The target is a putative phosphinothricin N-acetyltransferase from Photobacterium angustum.

Target sequence: MDIRTVNKDDAGAIAKIYNYYVNETIITFEETELTEDQMRERISKIQDTSYPWLVLEKDGDIIGFAYASPWHTKSAYRYTAESTIYISNQNIGGGYGRALYQALLTQLKAIGIKNVMALIALPNDASVLLNEALGFNLVGEYNNVGFKFDRFISVGCWQLEFKSDT

Starting minibinder: MPTEEQREKARELLKEMGKELDEIDERAEEIQKKYGRFSPEAKEEAAELAKEAFKIYVKYFLQ

The two are predicted to dock like this:
């Protein structure tokens, strides 16, 4: 198994992974499945930035993806990224999420990002534990800001600040 | 249920992995200093370094 930079031809496999979470979970606030073309456009938008989009391949299949995006569009935010990680639901619990996320964070540090933000729809104990194991700390919560499955959903904000070895 | 010996071995493996990841972090800083932030050269070397970090996790946790 290996990781690599995303290709636009990966959009179908990535959409399939993502759409499980759209339909079955609070993990994304997307409520309608993305088509392959819609996912390809999202990939293209991230590729137009300096930020990475990684895929994890196992036995020729894409089983996960991770990417970063600008935290906000104003230039003063240029050293802060938001992280996004998804593992196929058939491969959860195998340690792939942590390996893929570490790779994303390594790449972000090397290109000069200073802070990474993770927004987590709550409850999500697995995602909270994963982020905290990688050094993220809770910095805020937005109570009942989402609405999905006929209920209000809170979002927590976790932050990782890269340390300098000076 | 793991034994105390098994717990101690797991702690030692995590320390070994932590040392390898610390070396990765040092190289990430070197890439940033060598080429500057967001340069094309930093992006290429950062992508290769990310693959190395992934391989470290595979070595200790995945097969």
């Amino acid at each position: 198994m290996d990781i690599r930079t995303v290709n636009k031809d990966d959009a179908g496999a990535i959409a399939k992974i993502y759409n499980y979470y759209v339909n079955e979970t609070i993990i994304t606030f997307e409520e309608t499945e993305l088509t392959e073309d819609q996912m390809r456009e999202r990939i293209s938008k991230i590729q137009d930035t300096s930020y990475p989009w990684l895929v994890l391949e196992k036995d020729g299949d894409i089983i996960g993806f991770a990417y970063a995006s600008p935290w906000h569009t104003k230039s003063a935010y240029r050293y802060t990224a938001e992280s996004t990680i998804y593992i196929s639901n058939q491969n959860i619990g195998g340690g792939y999420g942590r390996a893929l996320y570490q790779a994303l964070l390594t790449q972000l540090k090397a290109i000069g990002i200073k802070n990474v933000m993770a927004l987590i729809a709550l409850p999500n104990d697995a995602s909270v534990l994963l982020n905290e194991a990688l050094g993220f700390n809770l910095v805020g919560e937005y109570n009942n800001v989402g609405f999905k499955f006929d209920r209000f959903i809170s979002v927590g904000c976790w932050q990782l600040e890269f340390k300098s070895d000076t | 249920m793991p034994t105390e010996e098994q717990r101690e071995k797991a702690r030692e493996l995590l320390k070994e992995m932590g040392k390898e990841l610390d070396e990765i972090d040092e190289r990430a800083e070197e890439i940033q200093k060598k080429y500057g932030r967001f340069s094309p050269e930093a992006k290429e070397e950062a992508a290769e370094l990310a693959k190395e970090a992934f391989k470290i996790y595979v070595k200790y946790f995945l097969q």

All structures here are computed, as is every verdict on whether an edit strengthens, weakens or preserves binding; nothing is measured.

The first variant is Ala28Leu + Ala42Tyr + Lys43Phe. On the binder's first helix, Ala28 rests against target Lys109 and Ala110; on its second, Ala42 grazes target Ile111 and Lys43 meets target Ser50. In silico, these edits should sharply lower affinity. The binder can no longer be placed reliably, so there are no new contacts to read. Bulky side chains in place of two alanines may hold the surfaces apart.

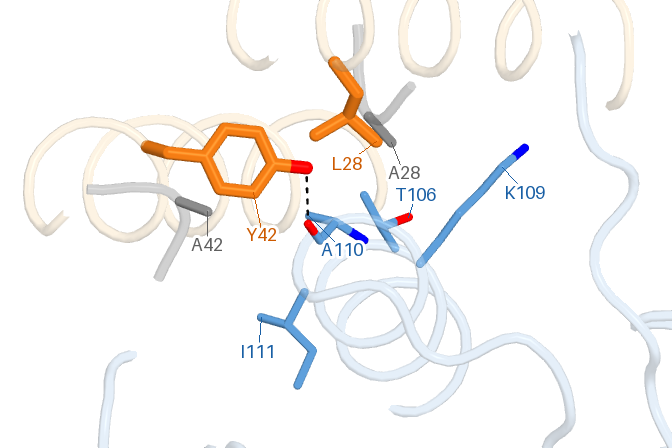
Ala28Leu and Ala42Tyr near target Thr106, Lys109, Ala110 and Ile111, with old side chains gray, new ones orange and target residues blue. Dashes in these pictures mark polar contacts in a single prediction; the text goes by what most predictions agree on, which may be fewer bonds.

The starting binder next receives Glu29Thr + Lys43Tyr + Ala46Glu. Glu29 forms a salt bridge with target Lys109 and a hydrogen bond to the backbone of target Asp165, Lys43 meets target Ser50, and Ala46 lies against target Gln107 and Ala110. The predicted outcome for binding is a steep decline. Again no dependable binding mode emerges. Crowding a carboxylate into the alanine's place could be costly, but the edits cannot be separated.

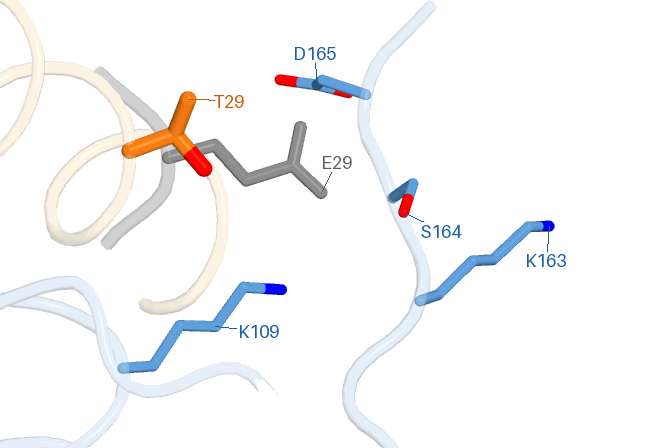
Glu29Thr with target Lys109, Lys163, Ser164 and Asp165.

Arg37Ala + Tyr57Glu changes a loop arginine that leans on target Tyr79 and Gly112, and a second-helix tyrosine that hydrogen-bonds to target Arg98 and Gln102. Predicted binding is up, and this becomes the running best. Ala37 only skims the target, while Glu57 stays against target Arg98, Ala99 and Gln102 and forms a salt bridge with the arginine. Binder Phe61 also reaches that arginine, and Glu29 trades its salt bridge for a hydrogen bond to target Ser164. The new charge pair plausibly helps, though trimming the loop side chain may matter too.

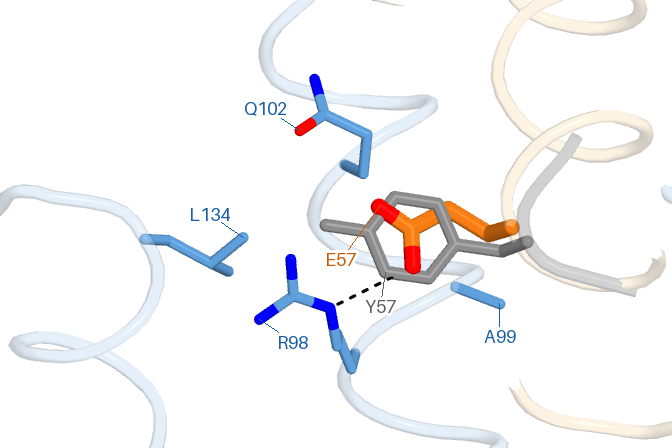
Tyr57Glu with target Arg98, Ala99, Gln102 and Leu134.

In Lys33Arg + Phe54Met + Glu57Pro, the outgoing lysine brushes target Thr166, the phenylalanine sits among target Met1, Asp2, Ile3, Leu56 and Ala99, and the glutamate pairs with target Arg98. Modelled affinity roughly matches the running best, which is kept. Arg33 makes no lasting contact, Met54 holds most of the patch, and Pro57 loses the arginine. That salt bridge therefore seems dispensable here, perhaps because binder Glu29 regains its own with target Lys109.

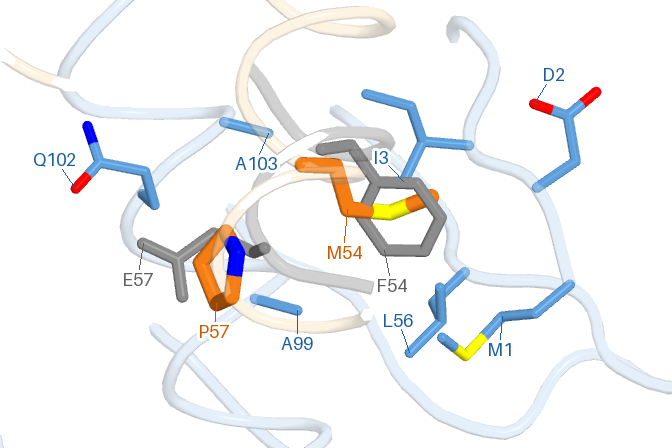
Phe54Met and Glu57Pro with target Met1, Ile3, Leu56, Ala99 and Gln102.

Ala46Ser + Ala53Asp + Phe61Pro runs along the binder's second helix, where Ala46 touches target Gln107 and Ala110, Ala53 target Thr106, and Phe61 target Arg98. By computation, the combination should greatly reduce affinity. Ser46 keeps its neighbours and Asp53 adds a hydrogen bond to target Thr106, but Pro61 disengages, and binder Leu21 and Ile24 lose target Gln102 and Thr106. One hydrogen bond may not repay the cost of stripping water from an aspartate, and proline may fray the helix end.

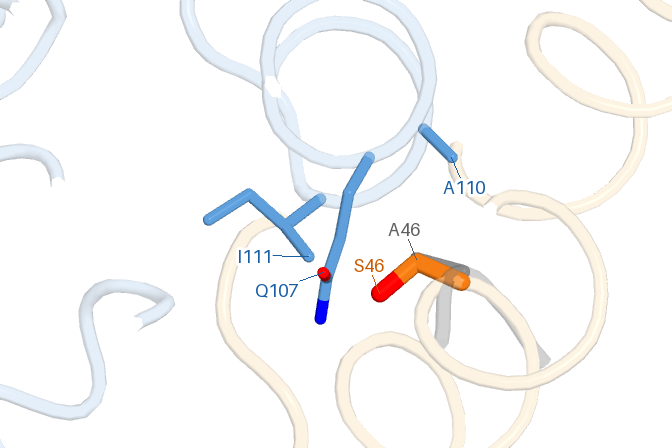
Ala46Ser with target Gln107, Ala110 and Ile111.

The binder is then given Leu14Glu + Lys43Arg. Leu14, on the first helix, has no regular partner on the target, while Lys43 hydrogen-bonds to target Ser50. The computed result is a decline in binding. Arg43 preserves the bond and Glu14 stays unengaged, so their contacts do not explain the drop. Elsewhere, binder Glu29 loses its hydrogen bond to target Ser164, and Leu62 leaves target Tyr96.

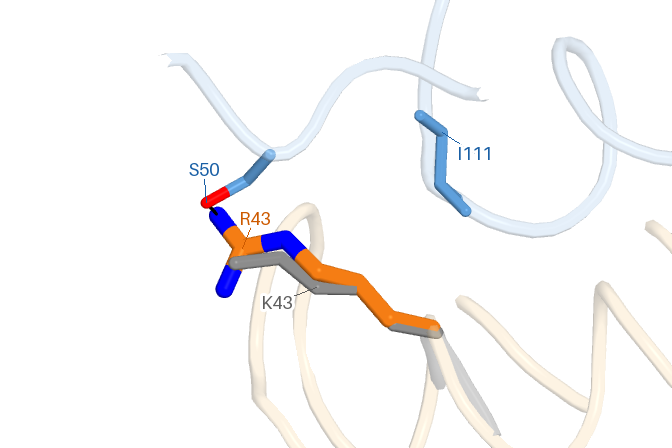
Lys43Arg with target Ser50 and Ile111.

Asp25Glu + Ala50Leu + Leu62Met alters an aspartate just within reach of target Lys109, an alanine facing target Ala103 and Gln107, and a tail leucine lying on target Met1, Gly95 and Tyr96. Predicted binding is far down on the running best. Yet Glu25 gains a salt bridge to target Lys109, Leu50 additionally reaches target Ile3, Leu54 and Thr106, and Met62 keeps its partners. Meanwhile binder Phe38 shifts from target Ile111 toward target Ser50, which loses its hydrogen bond with binder Lys43. The leucine probably acts as a wedge between closely fitted helices.

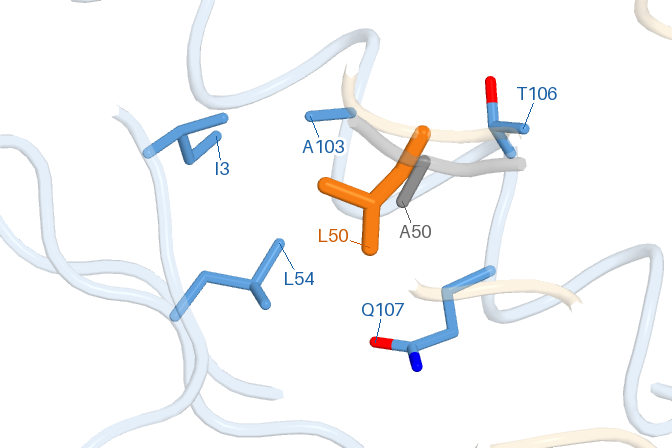
Ala50Leu with target Ile3, Leu54, Ala103, Thr106 and Gln107.

Next comes Phe38Tyr + Leu49Pro + Glu57Lys. Phe38, in the binder's connecting loop, nestles against target Tyr79, Ile111 and Ile113, sharing a backbone hydrogen bond with Ile111. Leu49 covers target Thr106, and Glu57 pairs with target Arg98. Expected affinity falls far below the running best, and no trustworthy complex is found. Each edit is suspect: a hydroxyl enters a greasy site, a proline interrupts the middle of a helix, and a positive charge faces an arginine.

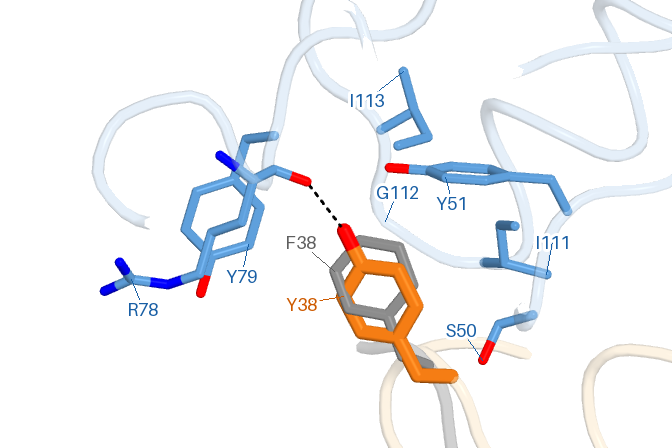
Phe38Tyr with target Ser50, Tyr79, Ile111 and Ile113.

With Glu26Lys + Gln32Val + Ala47Glu, the old residues are lightly engaged: Glu26 has no stable contact, Gln32 rests on target Gly112, and Ala47 grazes target Gln107. In silico, the edits should raise affinity, and all three join the running best. Val32 fits against target Ala110 as well as Gly112, Glu47 hydrogen-bonds to Thr5 on a target strand, and Lys26 just reaches target Asp165. Binder Glu29 recovers its salt bridge with target Lys109. A compact hydrophobe likely suits the alanine and glycine surface, and a carboxylate the threonine hydroxyl, though no edit is isolated.

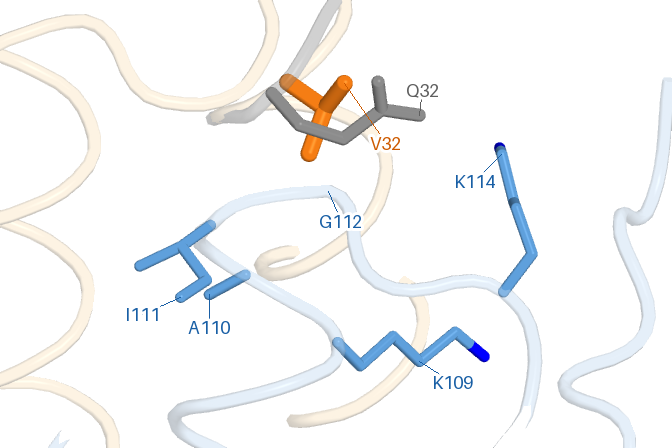
Gln32Val with target Lys109, Ala110, Ile111, Gly112 and Lys114.

This new binder receives Ala42Val + Glu47Arg. Ala42 sits at the edge of contact with target Ala110 and Ile111, and Glu47 holds target Thr5. The predicted outcome is weaker binding. Val42 settles against target Ile111, but Arg47 drops the hydrogen bond, and binder Ile24 and Leu49 come away from target Thr106. The lost bond, or a shift forced by the valine, may outweigh a new salt bridge between binder Asp25 and target Lys109.

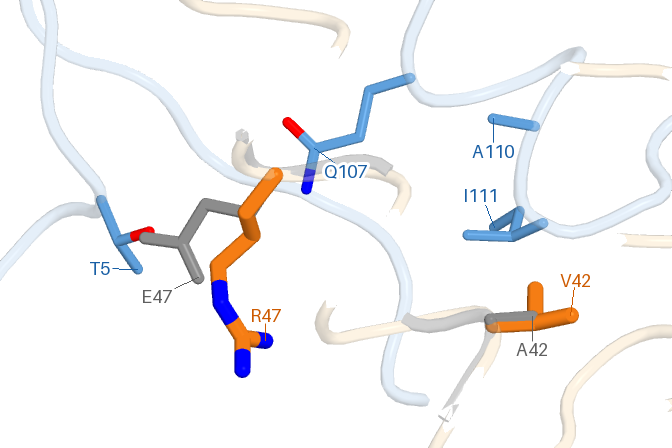
Ala42Val and Glu47Arg with target Thr5, Gln107, Ala110 and Ile111.

Val32Met + Phe38Asp replaces the valine over target Ala110 and Gly112 and the ring against target Tyr79, Ile111 and Ile113. Modelled binding is sharply down against the running best. Met32 makes only glancing contacts, and Asp38 loses both the packing and the backbone hydrogen bond. Binder Lys43 also lets go of target Ser50. A small charged side chain is a poor match for isoleucines, so the loop has probably lost its anchor.

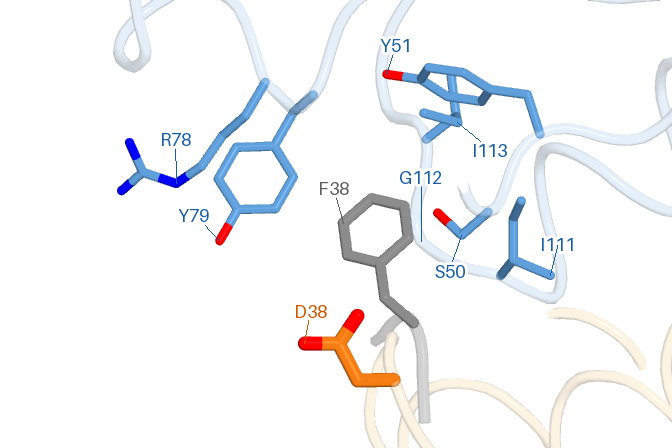
Phe38Asp with target Ser50, Tyr79, Ile111 and Ile113.

Phe54Ile + Phe61Leu + Leu62His reworks the binder's C-terminal end. Phe54 spans the patch around target Ile3 and Leu56, Phe61 currently has no persistent contact, and Leu62 lies on target Met1, Gly95 and Tyr96. Computed affinity decreases relative to the running best. Ile54 reaches only target Ile3 and Ala99, His62 disengages, and Leu61 takes over target Gly95 and Tyr96. Binder Glu47 also loses its bond to target Thr5. Thinner hydrophobic coverage is a likely cause, as isoleucine lacks the reach of phenylalanine or methionine.

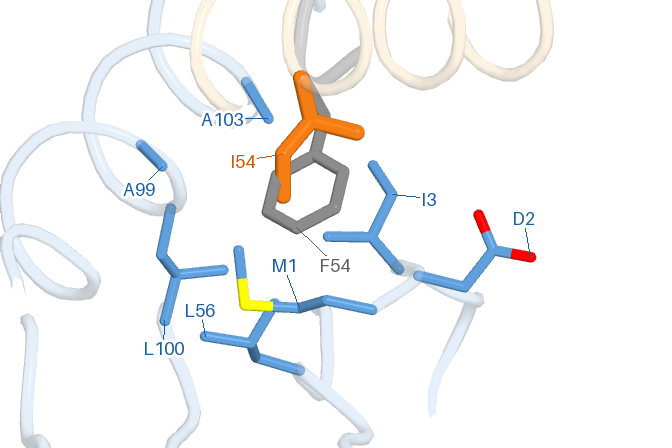
Phe54Ile with target Met1, Asp2, Ile3, Leu56 and Ala99.

In Met17Asp + Ala53Leu, the original methionine brushes target Arg98 and the alanine abuts target Thr106. In silico, the pair should lower affinity. Asp17 finds no steady partner. Leu53 extends to target Gln102, but binder Leu21, Ile24 and Lys51 lose target Gln102, Thr106 and Ile3 respectively, suggesting that added bulk displaces existing packing. New contacts from the binder's N-terminus to target Asp125, Val128 and Trp158 apparently do not compensate.

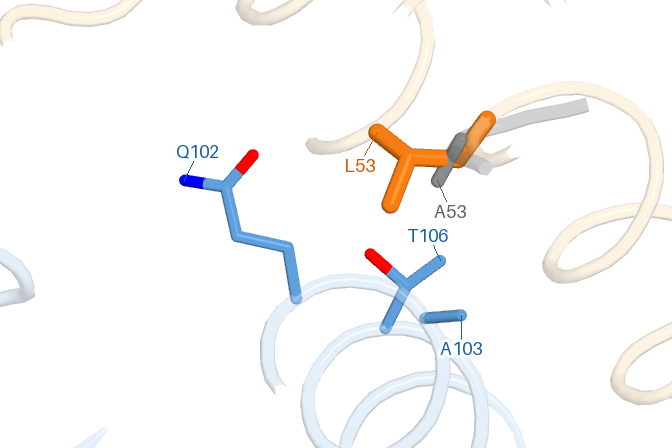
Ala53Leu with target Gln102, Ala103 and Thr106.

Another variant, Asp25Ala + Lys43Arg, changes the aspartate that skims target Lys109 and the lysine bonded to target Ser50. The predicted outcome is essentially no change in binding, and the running best stands. Ala25 remains marginal, and Arg43 touches the serine without the hydrogen bond. Neither that bond nor the acid at binder position 25 appears essential.

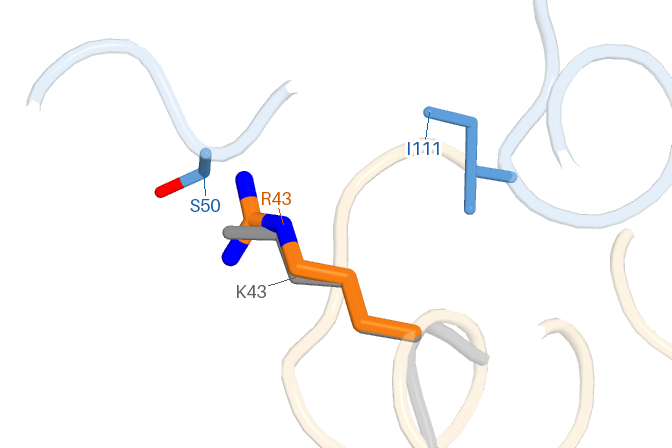
Lys43Arg beside target Ser50 and Ile111.

Leu14Glu + Glu41Lys edits one residue on each binder helix, neither in sustained contact with the target. Expected binding is flat against the running best, so neither edit is kept. Glu14 forms a salt bridge with target Arg98, while Lys41 stays unengaged. The bridge may add little because that arginine already has a partner in binder Glu57.

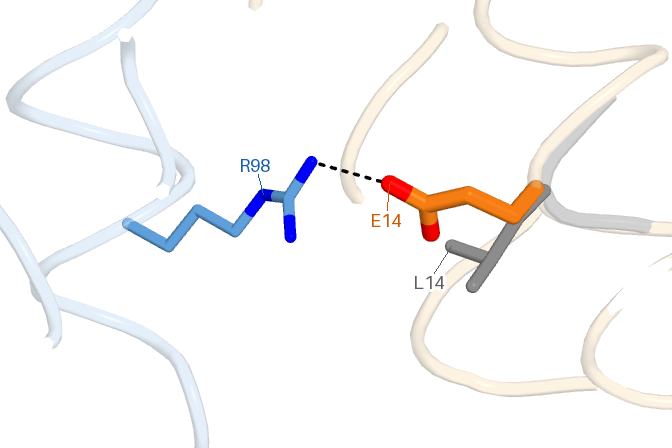
Leu14Glu with target Arg98.

Lys43Arg + Lys55Asn replaces two second-helix lysines, the first bonded to target Ser50 and the second without a regular target partner. Modelled affinity is about level with the running best, which remains in place. Arg43 lies against target Ser50 and Ile111 without the hydrogen bond, Asn55 stays free, and binder Phe38 picks up target Gly112. These look like minor adjustments of the same fit.

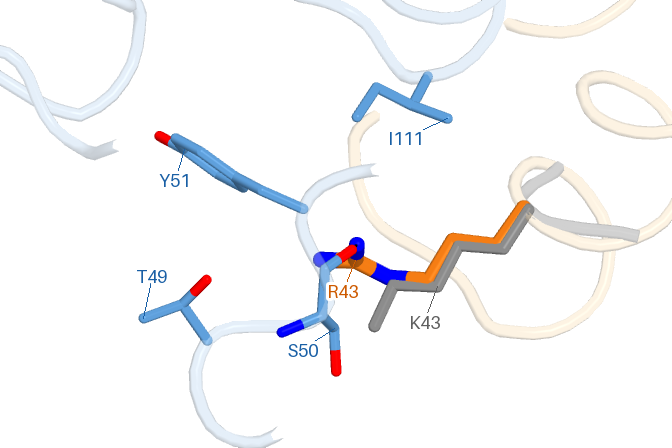
Lys43Arg with target Thr49, Ser50, Tyr51 and Ile111.

Glu4Pro + Leu14Glu + Lys43Arg changes two first-helix residues with no lasting target contact, plus the lysine at target Ser50. By computation, it should leave affinity about where it is, and it is not adopted. Pro4 and Glu14 stay off the interface, Arg43 hydrogen-bonds to the serine's backbone, and binder Phe38 again gains target Gly112. Leu14Glu + Lys43Arg fared worse on the earlier running best, so its effect may depend on the surrounding sequence, including Pro4.

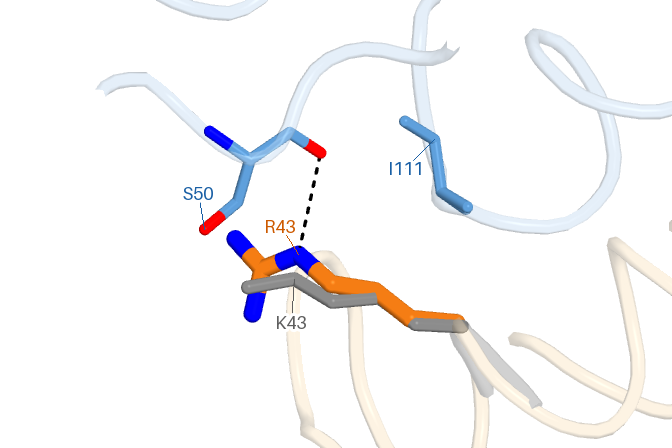
Lys43Arg alongside target Ser50 and Ile111.

The overall best design carries Glu26Lys + Gln32Val + Arg37Ala + Ala47Glu + Tyr57Glu. Its interface is modelled with confidence, and it is predicted to bind far better than the start.

Final sequence: MPTEEQREKARELLKEMGKELDEIDKRAEEIVKKYGAFSPEAKEEAEELAKEAFKIEVKYFLQ

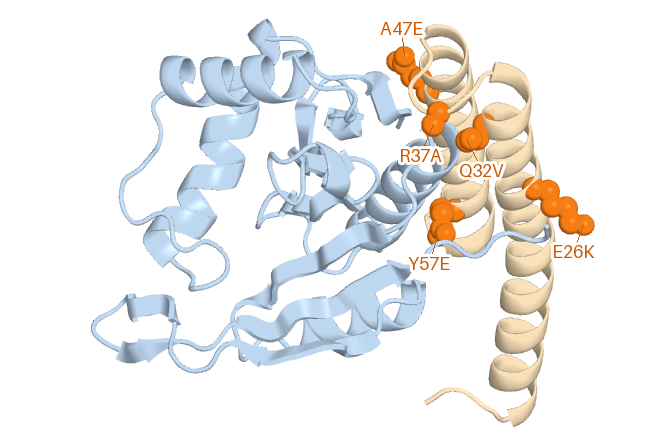
The whole final complex, with the target pale blue, the binder pale orange and side chains that differ from the start as orange spheres.

The predictions favor a binder with hydrophobic anchors at both ends of a close-fitting helical face. At one end, binder Phe38 lies against target Tyr79, Ile111 and Ile113, with a compact Val32 nearby. At the other, position 54 needs a long hydrophobe, phenylalanine or possibly methionine, to span target Ile3, Leu56 and Ala99, supported by Leu62. Between them, the predictions favor alanine at binder positions 28, 42, 46, 50 and 53, with Ile24 and Leu49 against target Thr106. Around this core they favor glutamates at 29, 47 and 57, facing target Lys109, Thr5 and Arg98, although the salt bridges do not seem individually required. Binder position 43 generally accepts lysine or arginine.

Because the edits come in groups, what to avoid is also an inference: bulk or charge at the alanines, an acid in place of Phe38, a short branched residue at 54, positive charge at 47 or 57, and proline in mid-helix. Extra contacts bring no predicted gain when they dislodge the packing already in place.